User: The target is a nitroreductase family deazaflavin-dependent oxidoreductase from an Acidimicrobiia bacterium.

Target sequence: MPFPRWLAKVNKRFTNRYLLELADQPPFAALHHRGRNSGEIYRIPLNAFPCDGGFVFALTYGSHSDWVQNVLAAGGAELEYDGQRLVLTDPHLVSRDQVQRCLPATTVVPLGLLRVREFLTMRRL

Starting nanobody, numbered sequentially along the chain: QVQLQESGGGLVQPGGSLRLSCAASGSISSIAFLGWYRQPPGKQREWVATINIDDSTNYADSVKGRFAISRDNAKNTVYLQMNDLKPEDTAVYYCNAWNLGVNSWGQGTQVTVSS

Computed backbone of the complex, before any changes:
């Protein structure tokens, strides 16, 4: 589960309306992906960055994670972004150099994201 | 929500061919992801092929080069052409439609590949 349980346990007051409203704003998003074995739909929170008429995603756990393999097998996914449900297709694994222009400036991103080397792009339908 | 009905399954010799059809109760032209899954005897369901709204296709490695997914939007039908069939292709084949939070399944059609 990409969302840490400690955040849900920290304090319900501190995760109140204000934090929930921020979670609904870009680049915060939720990806719906279909299990490549089960066919079931799973939902994960992640960041999505607009890029060339589609989106790019940082693969903090690498390209072999279940959600990435599911997206590649299905040929796409659905994205909750900026209050909309979007269909994304044409997934491609890419390097940071190929998408750096679409990512936030390195001076404002968490250090963990600076170390991500693998990315996934998808085209918006 | 669309309803799906598979047909075209049956008994076939190794090396043979079958074409599965999946008739939809409504328009498939705007459905983002159409596909086929299968469940071999005693095993978990597994993905076979997907055709997207832009007609791009993806296949499981075990069927690449032998199976072809297609659709006919005018007939609201998805097809799976299965060639060079092998005993390991024996399974119940399910049609699937996934669009904007709705995940619909057919009832399945049995394919048996046996000498």
């Amino acid at each position: 589960m990409p969302f840490p349980r400690w955040l849900a346990k920290v304090n319900k007051r501190f995760t109140n309306r204000y934090l929930l409203e921020l979670a609904d704003q870009p680049p915060f998003a939720a990806l719906h992906h279909r299990g490549r074995n089960s066919g079931e739909i799973y939902r994960i929170p992640l960041n999505a960055f607009p890029c060339d008429g589609g989106f790019v995603f940082a693969l903090t756990y690498g390209s072999h994670s279940d959600w990435v393999q599911n997206v590649l097998a299905a040929g796409g996914a659905e994205l909750e972004y900026d209050g909309q449900r979007l269909v994304l297709t044409d997934p491609h694994l890419v390097s940071r150099d190929q998408v750096q222009r679409c990512l936030p400036a390195t001076t404002v991103v968490p250090l963990g994201l600076l170390r991500v080397r693998e990315f996934l792009t998808m085209r918006r339908l | 929500q669309v309803q799906l009905q598979e047909s075209g399954g049956g008994l076939v010799q190794p090396g043979g061919s079958l074409r599965l059809s999946c008739a939809a109760s409504g328009s498939i032209s705007s459905i983002a992801f159409l596909g086929w899954y299968r469940q071999p005897p005693g095993k978990q369901r597994e993905w076979v092929a997907t055709i997207n709204i832009d007609d791009s296709t993806n296949y499981a490695d075990s069927v690449k080069g032998r199976f072809a997914i297609s659709r006919d939007n005018a007939k609201n039908t998805v097809y799976l052409q299965m060639n060079d069939l092998k005993p390991e292709d024996t399974a119940v084949y399910y049609c699937n439609a996934w669009n904007l939070g709705v995940n619909s399944w057919g009832q399945g059609t049995q394919v048996t590949v046996s000498s």

All structures and binding effects here are computed, and it would take experiments to confirm them.

What does the nanobody mutation F33L do?

Reply: F33, in CDR1, rests against the target's G76, A77, V87 and T89. With leucine there, computed binding goes down. The variant cannot be placed reliably on the target, so its new contacts are unknown. Leucine may cover this patch less well than the broad phenyl ring. The starting nanobody remains the template for further mutations.

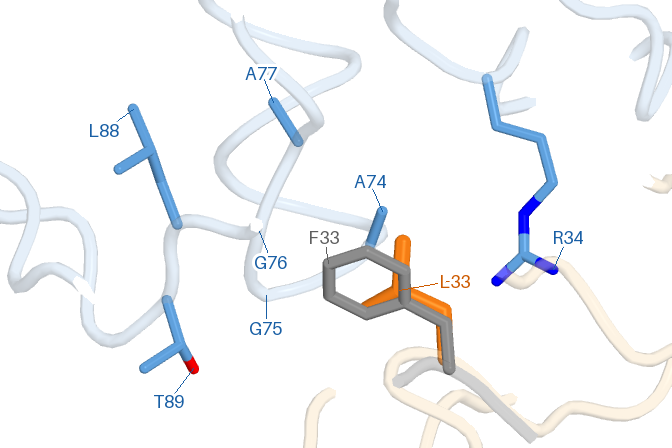
F33L near the target's G76, A77 and T89, with the old side chain in gray, the new one in orange and target residues in blue. Throughout, dashed lines are the polar contacts of just the one model drawn; the discussion ignores those that don't recur across predictions.

User: What about N99H?

Reply: N99, in CDR3, only grazes the target's E78. The variant is a better predicted binder and becomes the template. Histidine brushes both E78 and V87 on the target. Its ring may fill the edge of the interface more fully, though such light contacts are weak evidence for a cause.

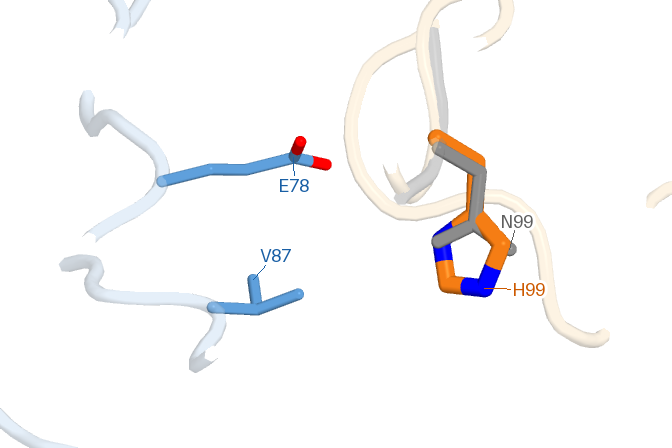
N99H beside the target's E78 and V87.

User: How do F33I and L100I fare together?

Reply: In this template, F33 lies against the target's G76, A77 and V87. L100, in CDR3, touches the target's R85 and V87 and hydrogen-bonds through its backbone to E78. Predicted binding is much weaker, and the pair is dropped. No dependable pose emerges. Isoleucine branches close to the backbone and may fit one or both sites poorly, but the two effects cannot be separated.

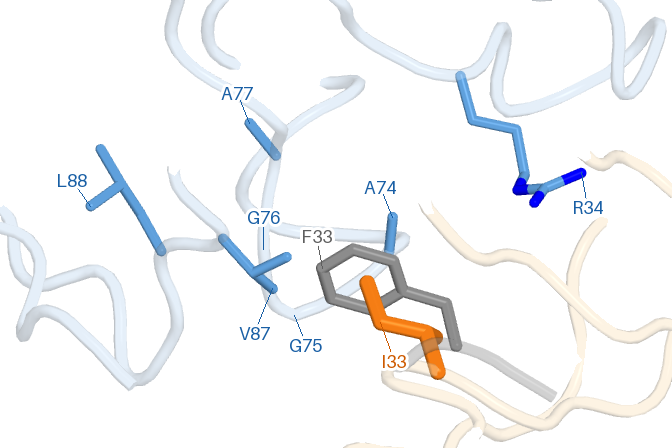
F33I near the target's G76, A77 and V87.

User: What happens with F33D?

Reply: This puts a charge in place of the ring that meets the target's G76, A77 and V87. Computed binding goes down sharply, so F33 stays. The modelled complex is too uncertain to give new contacts. Aspartate is costly to take out of water, and these nonpolar residues probably offer it little in return.

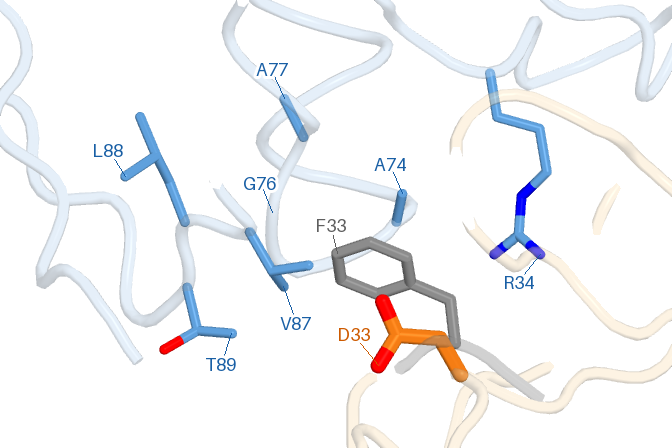
F33D, with the variant laid onto the earlier design's pose, near the target's G76, A77 and V87.

User: And T50V combined with W98H?

Reply: T50, in CDR2, hydrogen-bonds to the target's R34 and touches A74. W98, in CDR3, spreads across the target's H32, H33, R34, I41, A77 and E78. Predicted binding is essentially unchanged, and the template is kept.

The nanobody settles into a different position, with V50 against the target's R34 and H98 against its I41. The binder's F33 leaves the target's G76 and V87 for H32 and H33. Binder A32 also gains target E78, while binder Y37 loses target G39. F33 may be compensating by taking over some of the surface that tryptophan covers in the template.

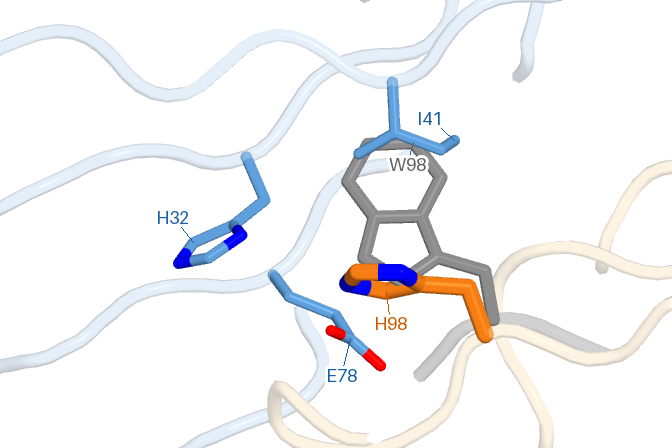
W98H, with the old binder laid onto the new pose, near the target's H32, I41 and E78.

User: What does F33L do now that the template carries H99?

Reply: The ring being replaced sits on the target's G76, A77 and V87. The predicted effect is strongly negative, and the mutation is discarded. Again there is no trustworthy pose, which suggests that the binder's H99 cannot make up for losing the ring's packing.

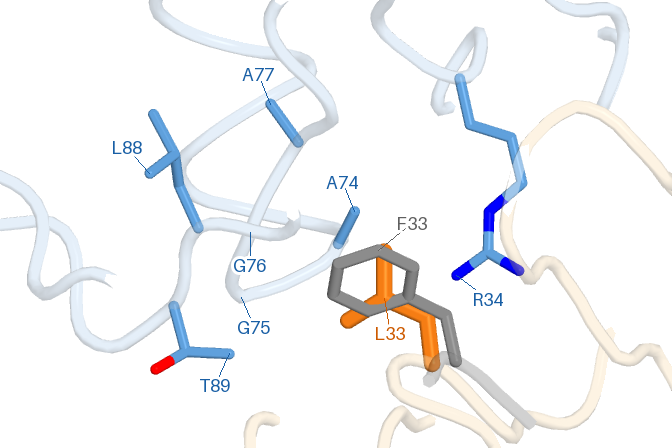
F33L in the H99 template, near the target's G76, A77 and T89.

User: How about L100W with N103S?

Reply: Both are in CDR3. L100 has its backbone bond to the target's E78 and leans on R85 and V87. N103 hydrogen-bonds to the backbone of the target's G39 and touches I41. This variant is a far poorer predicted binder and is set aside. Its placement is unresolved. Tryptophan could be too bulky, or serine too short to keep asparagine's contacts, or both.

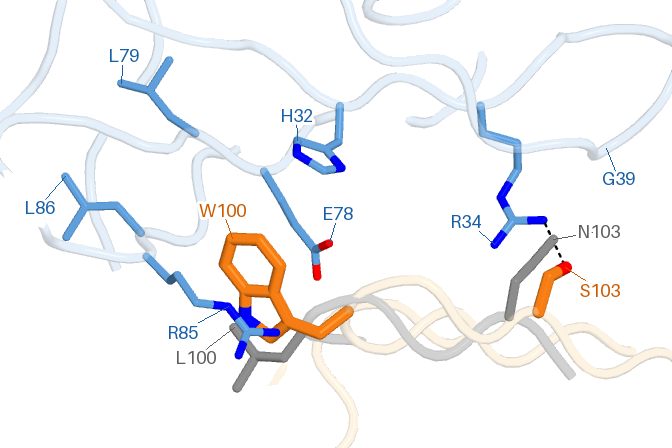
L100W and N103S among the target's R34, G39, E78 and R85.

User: What does L100D do on its own?

Reply: It replaces the hydrophobic side chain lying against the target's R85 and V87. Computed binding goes down, so leucine is retained. D100 keeps the backbone bond to the target's E78 and forms a salt bridge with R85, but no longer packs against V87. The charge pair apparently fails to repay the lost nonpolar contact.

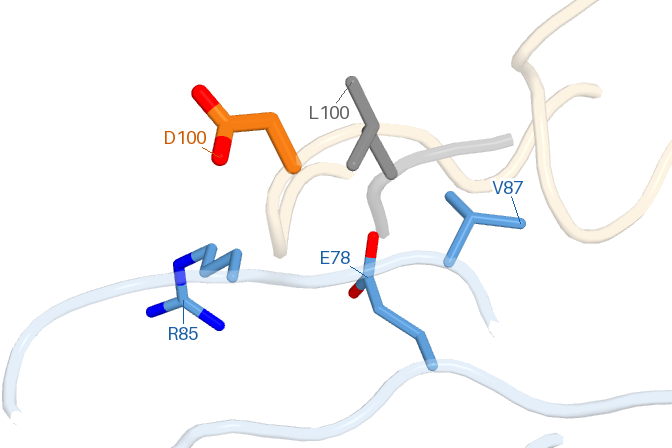
L100D with the target's E78, R85 and V87.

User: What is the effect of S56H?

Reply: S56, in CDR2, has no consistent contact with the target. The mutation is predicted to boost binding and joins N99H in the template. H56 makes no lasting contact either, but the binder's nearby D54 gains a hydrogen bond to the target's T89. The benefit may be indirect, through the way CDR2 sits.

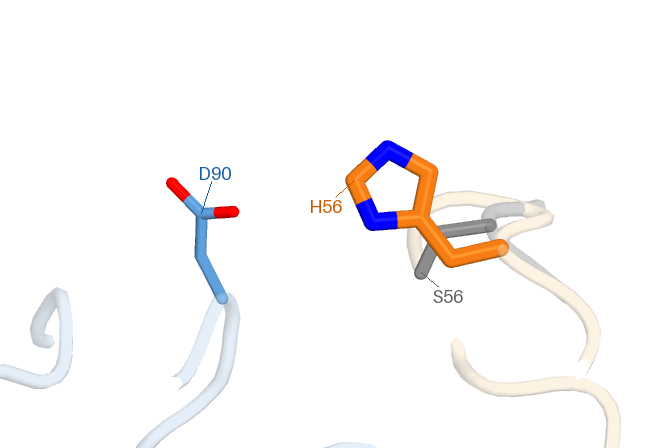
S56H shown with the target's D90.

User: And F33L with both histidines in place?

Reply: F33 still covers the target's G76, A77 and V87. Predicted binding is weaker, leaving the template unchanged. This time there is a pose to read, in which L33 touches the target's A74 instead.

Hydrogen bonds also rearrange. The binder's N52, N58 and N103 gain bonds to the target's T89, A73 backbone and R34, respectively. The binder's Y37, T50 and N103 lose theirs to the target's G35 backbone, R34 and G39 backbone. Together with the ring's packing, these losses seem to outweigh the gains.

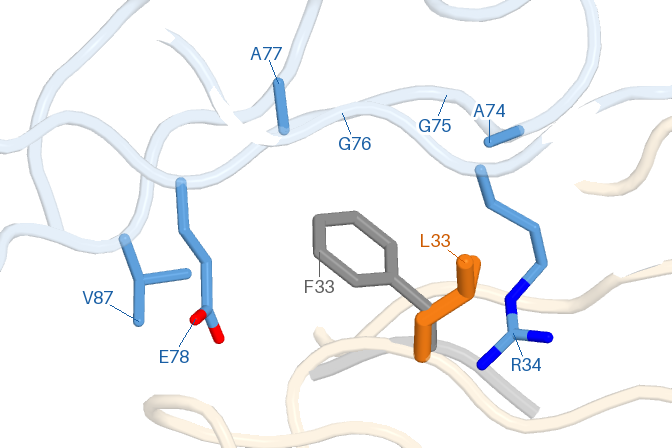
F33L in the template with H56 and H99, near the target's A74, G76, A77 and V87.

User: What comes of N52D?

Reply: N52, in CDR2, hydrogen-bonds to the backbone of the target's G75. The predicted effect is negative, and asparagine stays. D52 only skims the target's G75 and T89. The binder's D54 loses its bond to T89, while its F33 gains contact there. A likely reason is that asparagine can donate a hydrogen bond to a backbone carbonyl, which charged aspartate cannot.

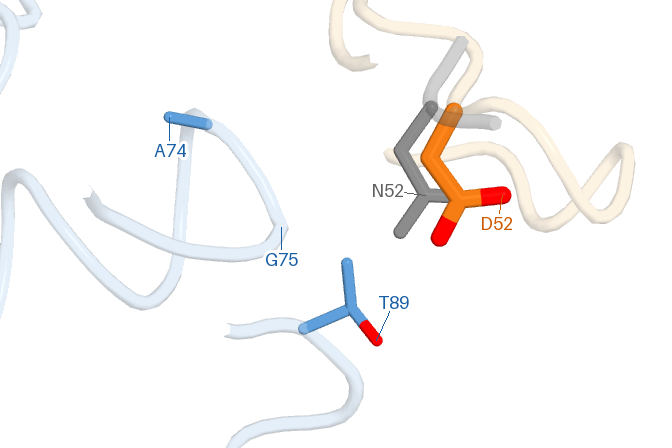
N52D beside the target's A74, G75 and T89.

User: What if N96D and L100I are combined?

Reply: N96, in CDR3, lies against the target's R34 and hydrogen-bonds to it. L100 touches the target's V87 and has its backbone bond to E78. The result is a poorer predicted binder, so neither mutation is kept.

D96 forms a salt bridge with the target's R34, and I100 keeps the backbone bond but trades V87 for R85. The binder's N52 and D54 also lose their bonds to the target's G75 and T89. These losses may outweigh the salt bridge, but either mutation could be responsible.

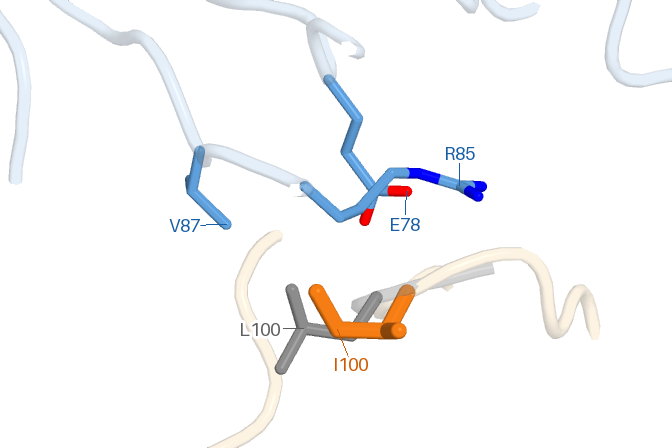
L100I with the target's E78, R85 and V87.

User: How does G101A fare?

Reply: G101, in CDR3, makes a backbone hydrogen bond to the target's E78. Alanine is predicted to diminish binding and is not adopted. The bond survives, so the contacts do not explain the result. The loop may favor a backbone shape that glycine reaches more easily.

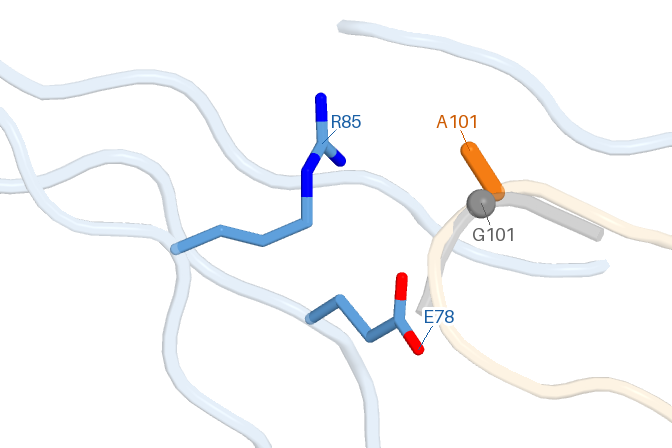
G101A near the target's E78 and R85.

User: What about L100E?

Reply: Leucine here meets the target's V87 with its side chain and E78 with its backbone. With glutamate, computed binding goes down, and the template stands. E100 holds the backbone bond but loses the packing and gains no salt bridge. As with aspartate, the missing hydrophobic contact is a plausible cause.

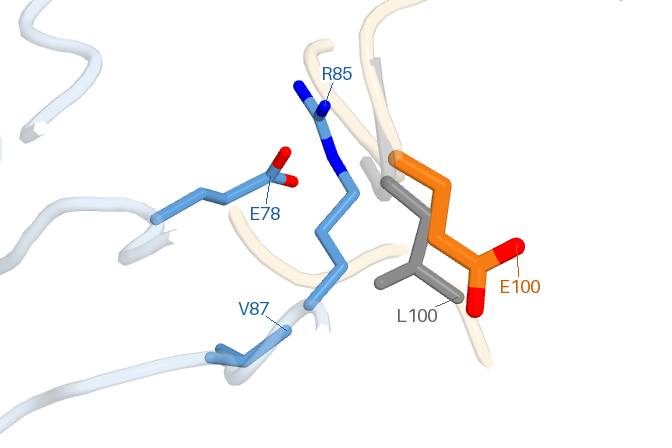
L100E with the target's E78, R85 and V87.

User: What does N96Q do?

Reply: It lengthens the amide side chain that touches and hydrogen-bonds to the target's R34. Predicted binding is weaker, so N96 remains. Q96 preserves both contacts and adds a bond to the backbone of the target's G39, which leaves the decline unexplained. Fitting a longer, more flexible side chain here may carry a cost of its own.

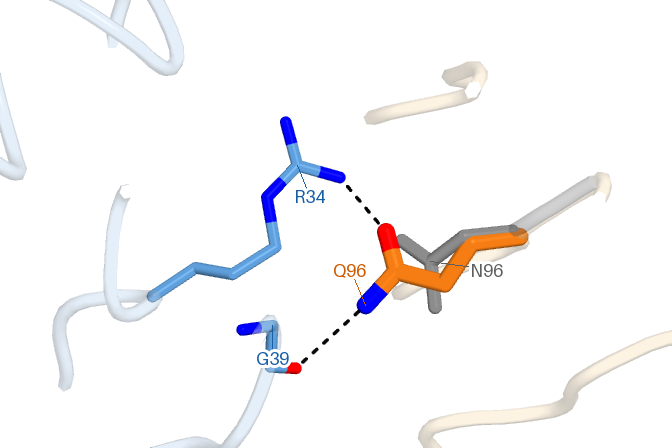
N96Q beside the target's R34 and G39.

User: And L100Y together with G101Q?

Reply: L100 and G101 both bond to the target's E78 through their backbones, and the leucine also touches its V87. Computed binding goes down steeply, and the pair is left behind.

Y100 makes backbone bonds to the target's E78 and R85 and rests on R85 instead of V87. Q101 loses its bond to E78 and hardly reaches R85. Farther off, the binder's Y37 and T50 lose hydrogen bonds to the target's R34. The added bulk may displace CDR3 and disturb the wider interface, though each mutation's share is unknown.

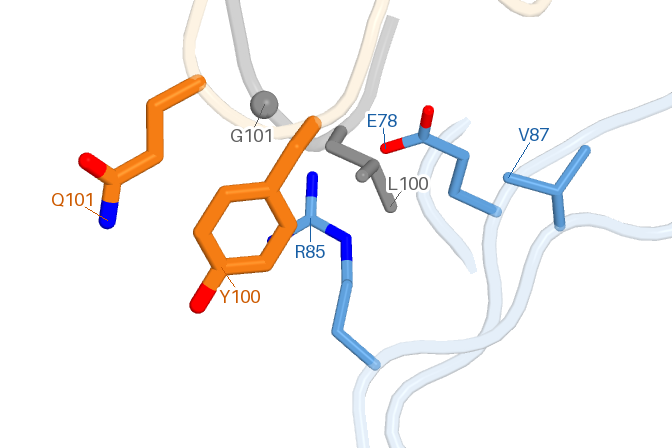
L100Y and G101Q near the target's E78, R85 and V87.

User: What happens with F33V and D54L?

Reply: F33 sits on the target's G76, A77 and V87. D54, in CDR2, has a hydrogen bond to the target's T89 and a salt bridge with R123. Computed binding goes up, and both mutations enter the template.

V33 touches the target's A74, while L54 lies against its T89 and D90. Binder N52 gains a bond to target T89, and binder A32 loses contact with target V87. The new CDR2 contacts may more than offset the missing ring and salt bridge. Neither mutation appears alone, so the credit belongs to the pair.

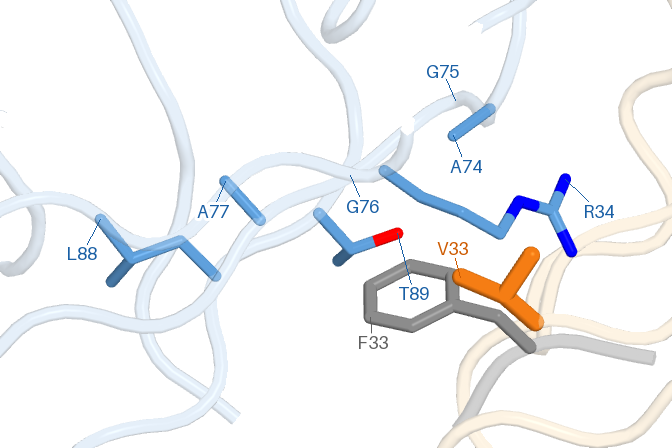
F33V near the target's A74, G76, A77 and T89.

User: How about H99F?

Reply: H99 makes only glancing contact with the target's E78 and V87. Phenylalanine is predicted to diminish binding greatly, so histidine stays. F99 packs against the target's V87, and that closer contact does not account for the drop. This position may suit a polar side chain, or the larger ring may disturb the neighboring part of CDR3.

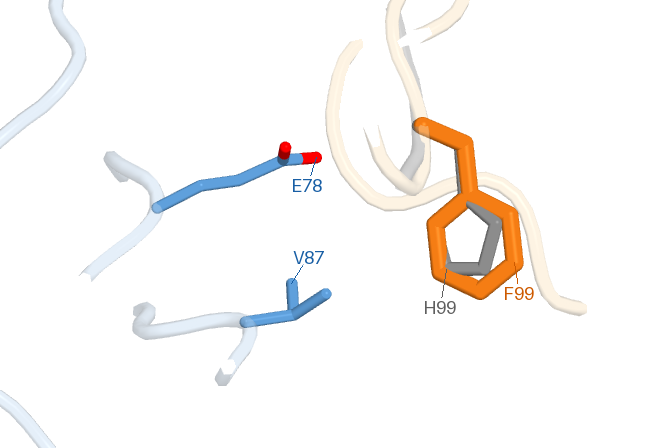
H99F beside the target's E78 and V87.

User: Which design comes out best overall?

Reply: The template carrying F33V, D54L, S56H and N99H does. It is a far better predicted binder than the starting nanobody, and its interface is modelled with confidence.

Its sequence is: QVQLQESGGGLVQPGGSLRLSCAASGSISSIAVLGWYRQPPGKQREWVATINILDHTNYADSVKGRFAISRDNAKNTVYLQMNDLKPEDTAVYYCNAWHLGVNSWGQGTQVTVSS

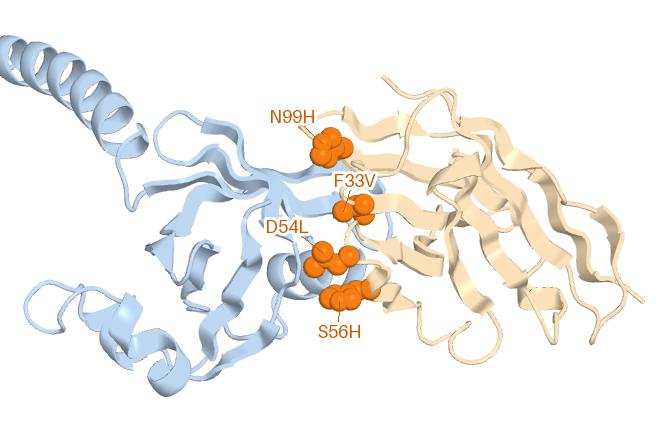
The whole final complex, with the target in pale blue, the binder in pale orange and the side chains that differ from the start as orange spheres.

User: What does this target want from a binder?

Reply: The predictions favor a mix of hydrogen-bonding and aromatic side chains along the target's stretch from R34 to I41. The binder's Y37, T50 and N96 all bond to the target's R34, and asparagine does better than glutamine at 96. Framework residues W47 and W105 cover the target's R36 and G39, and R45 pairs with its E40, although no variant tests these three. In CDR3, N103 bonds to the target's G39 backbone. W98 spans a broad patch, yet can be replaced alongside T50V with little predicted change.

Around the target's E78 and V87, the predictions favor histidine at binder position 99, leucine at 100 and glycine at 101. The last two hold E78 through their backbones, while the leucine side chain covers V87. Along the target's A74 to A77, T89 and D90, they favor a hydrogen-bond donor, asparagine, at binder position 52, with valine at 33 paired with leucine at 54. While the binder keeps D54, phenylalanine is the best residue tried at 33.

The binder changes that the predictions disfavor are leucine or aspartate at 33, acidic residues at 52 or 100, phenylalanine at 99 and alanine at 101. Large aromatics at 100 also look risky, though they appear only in combinations. Several variants gain a salt bridge or hydrogen bond and still have weaker predicted binding, so a new contact has to be weighed against whatever it displaces.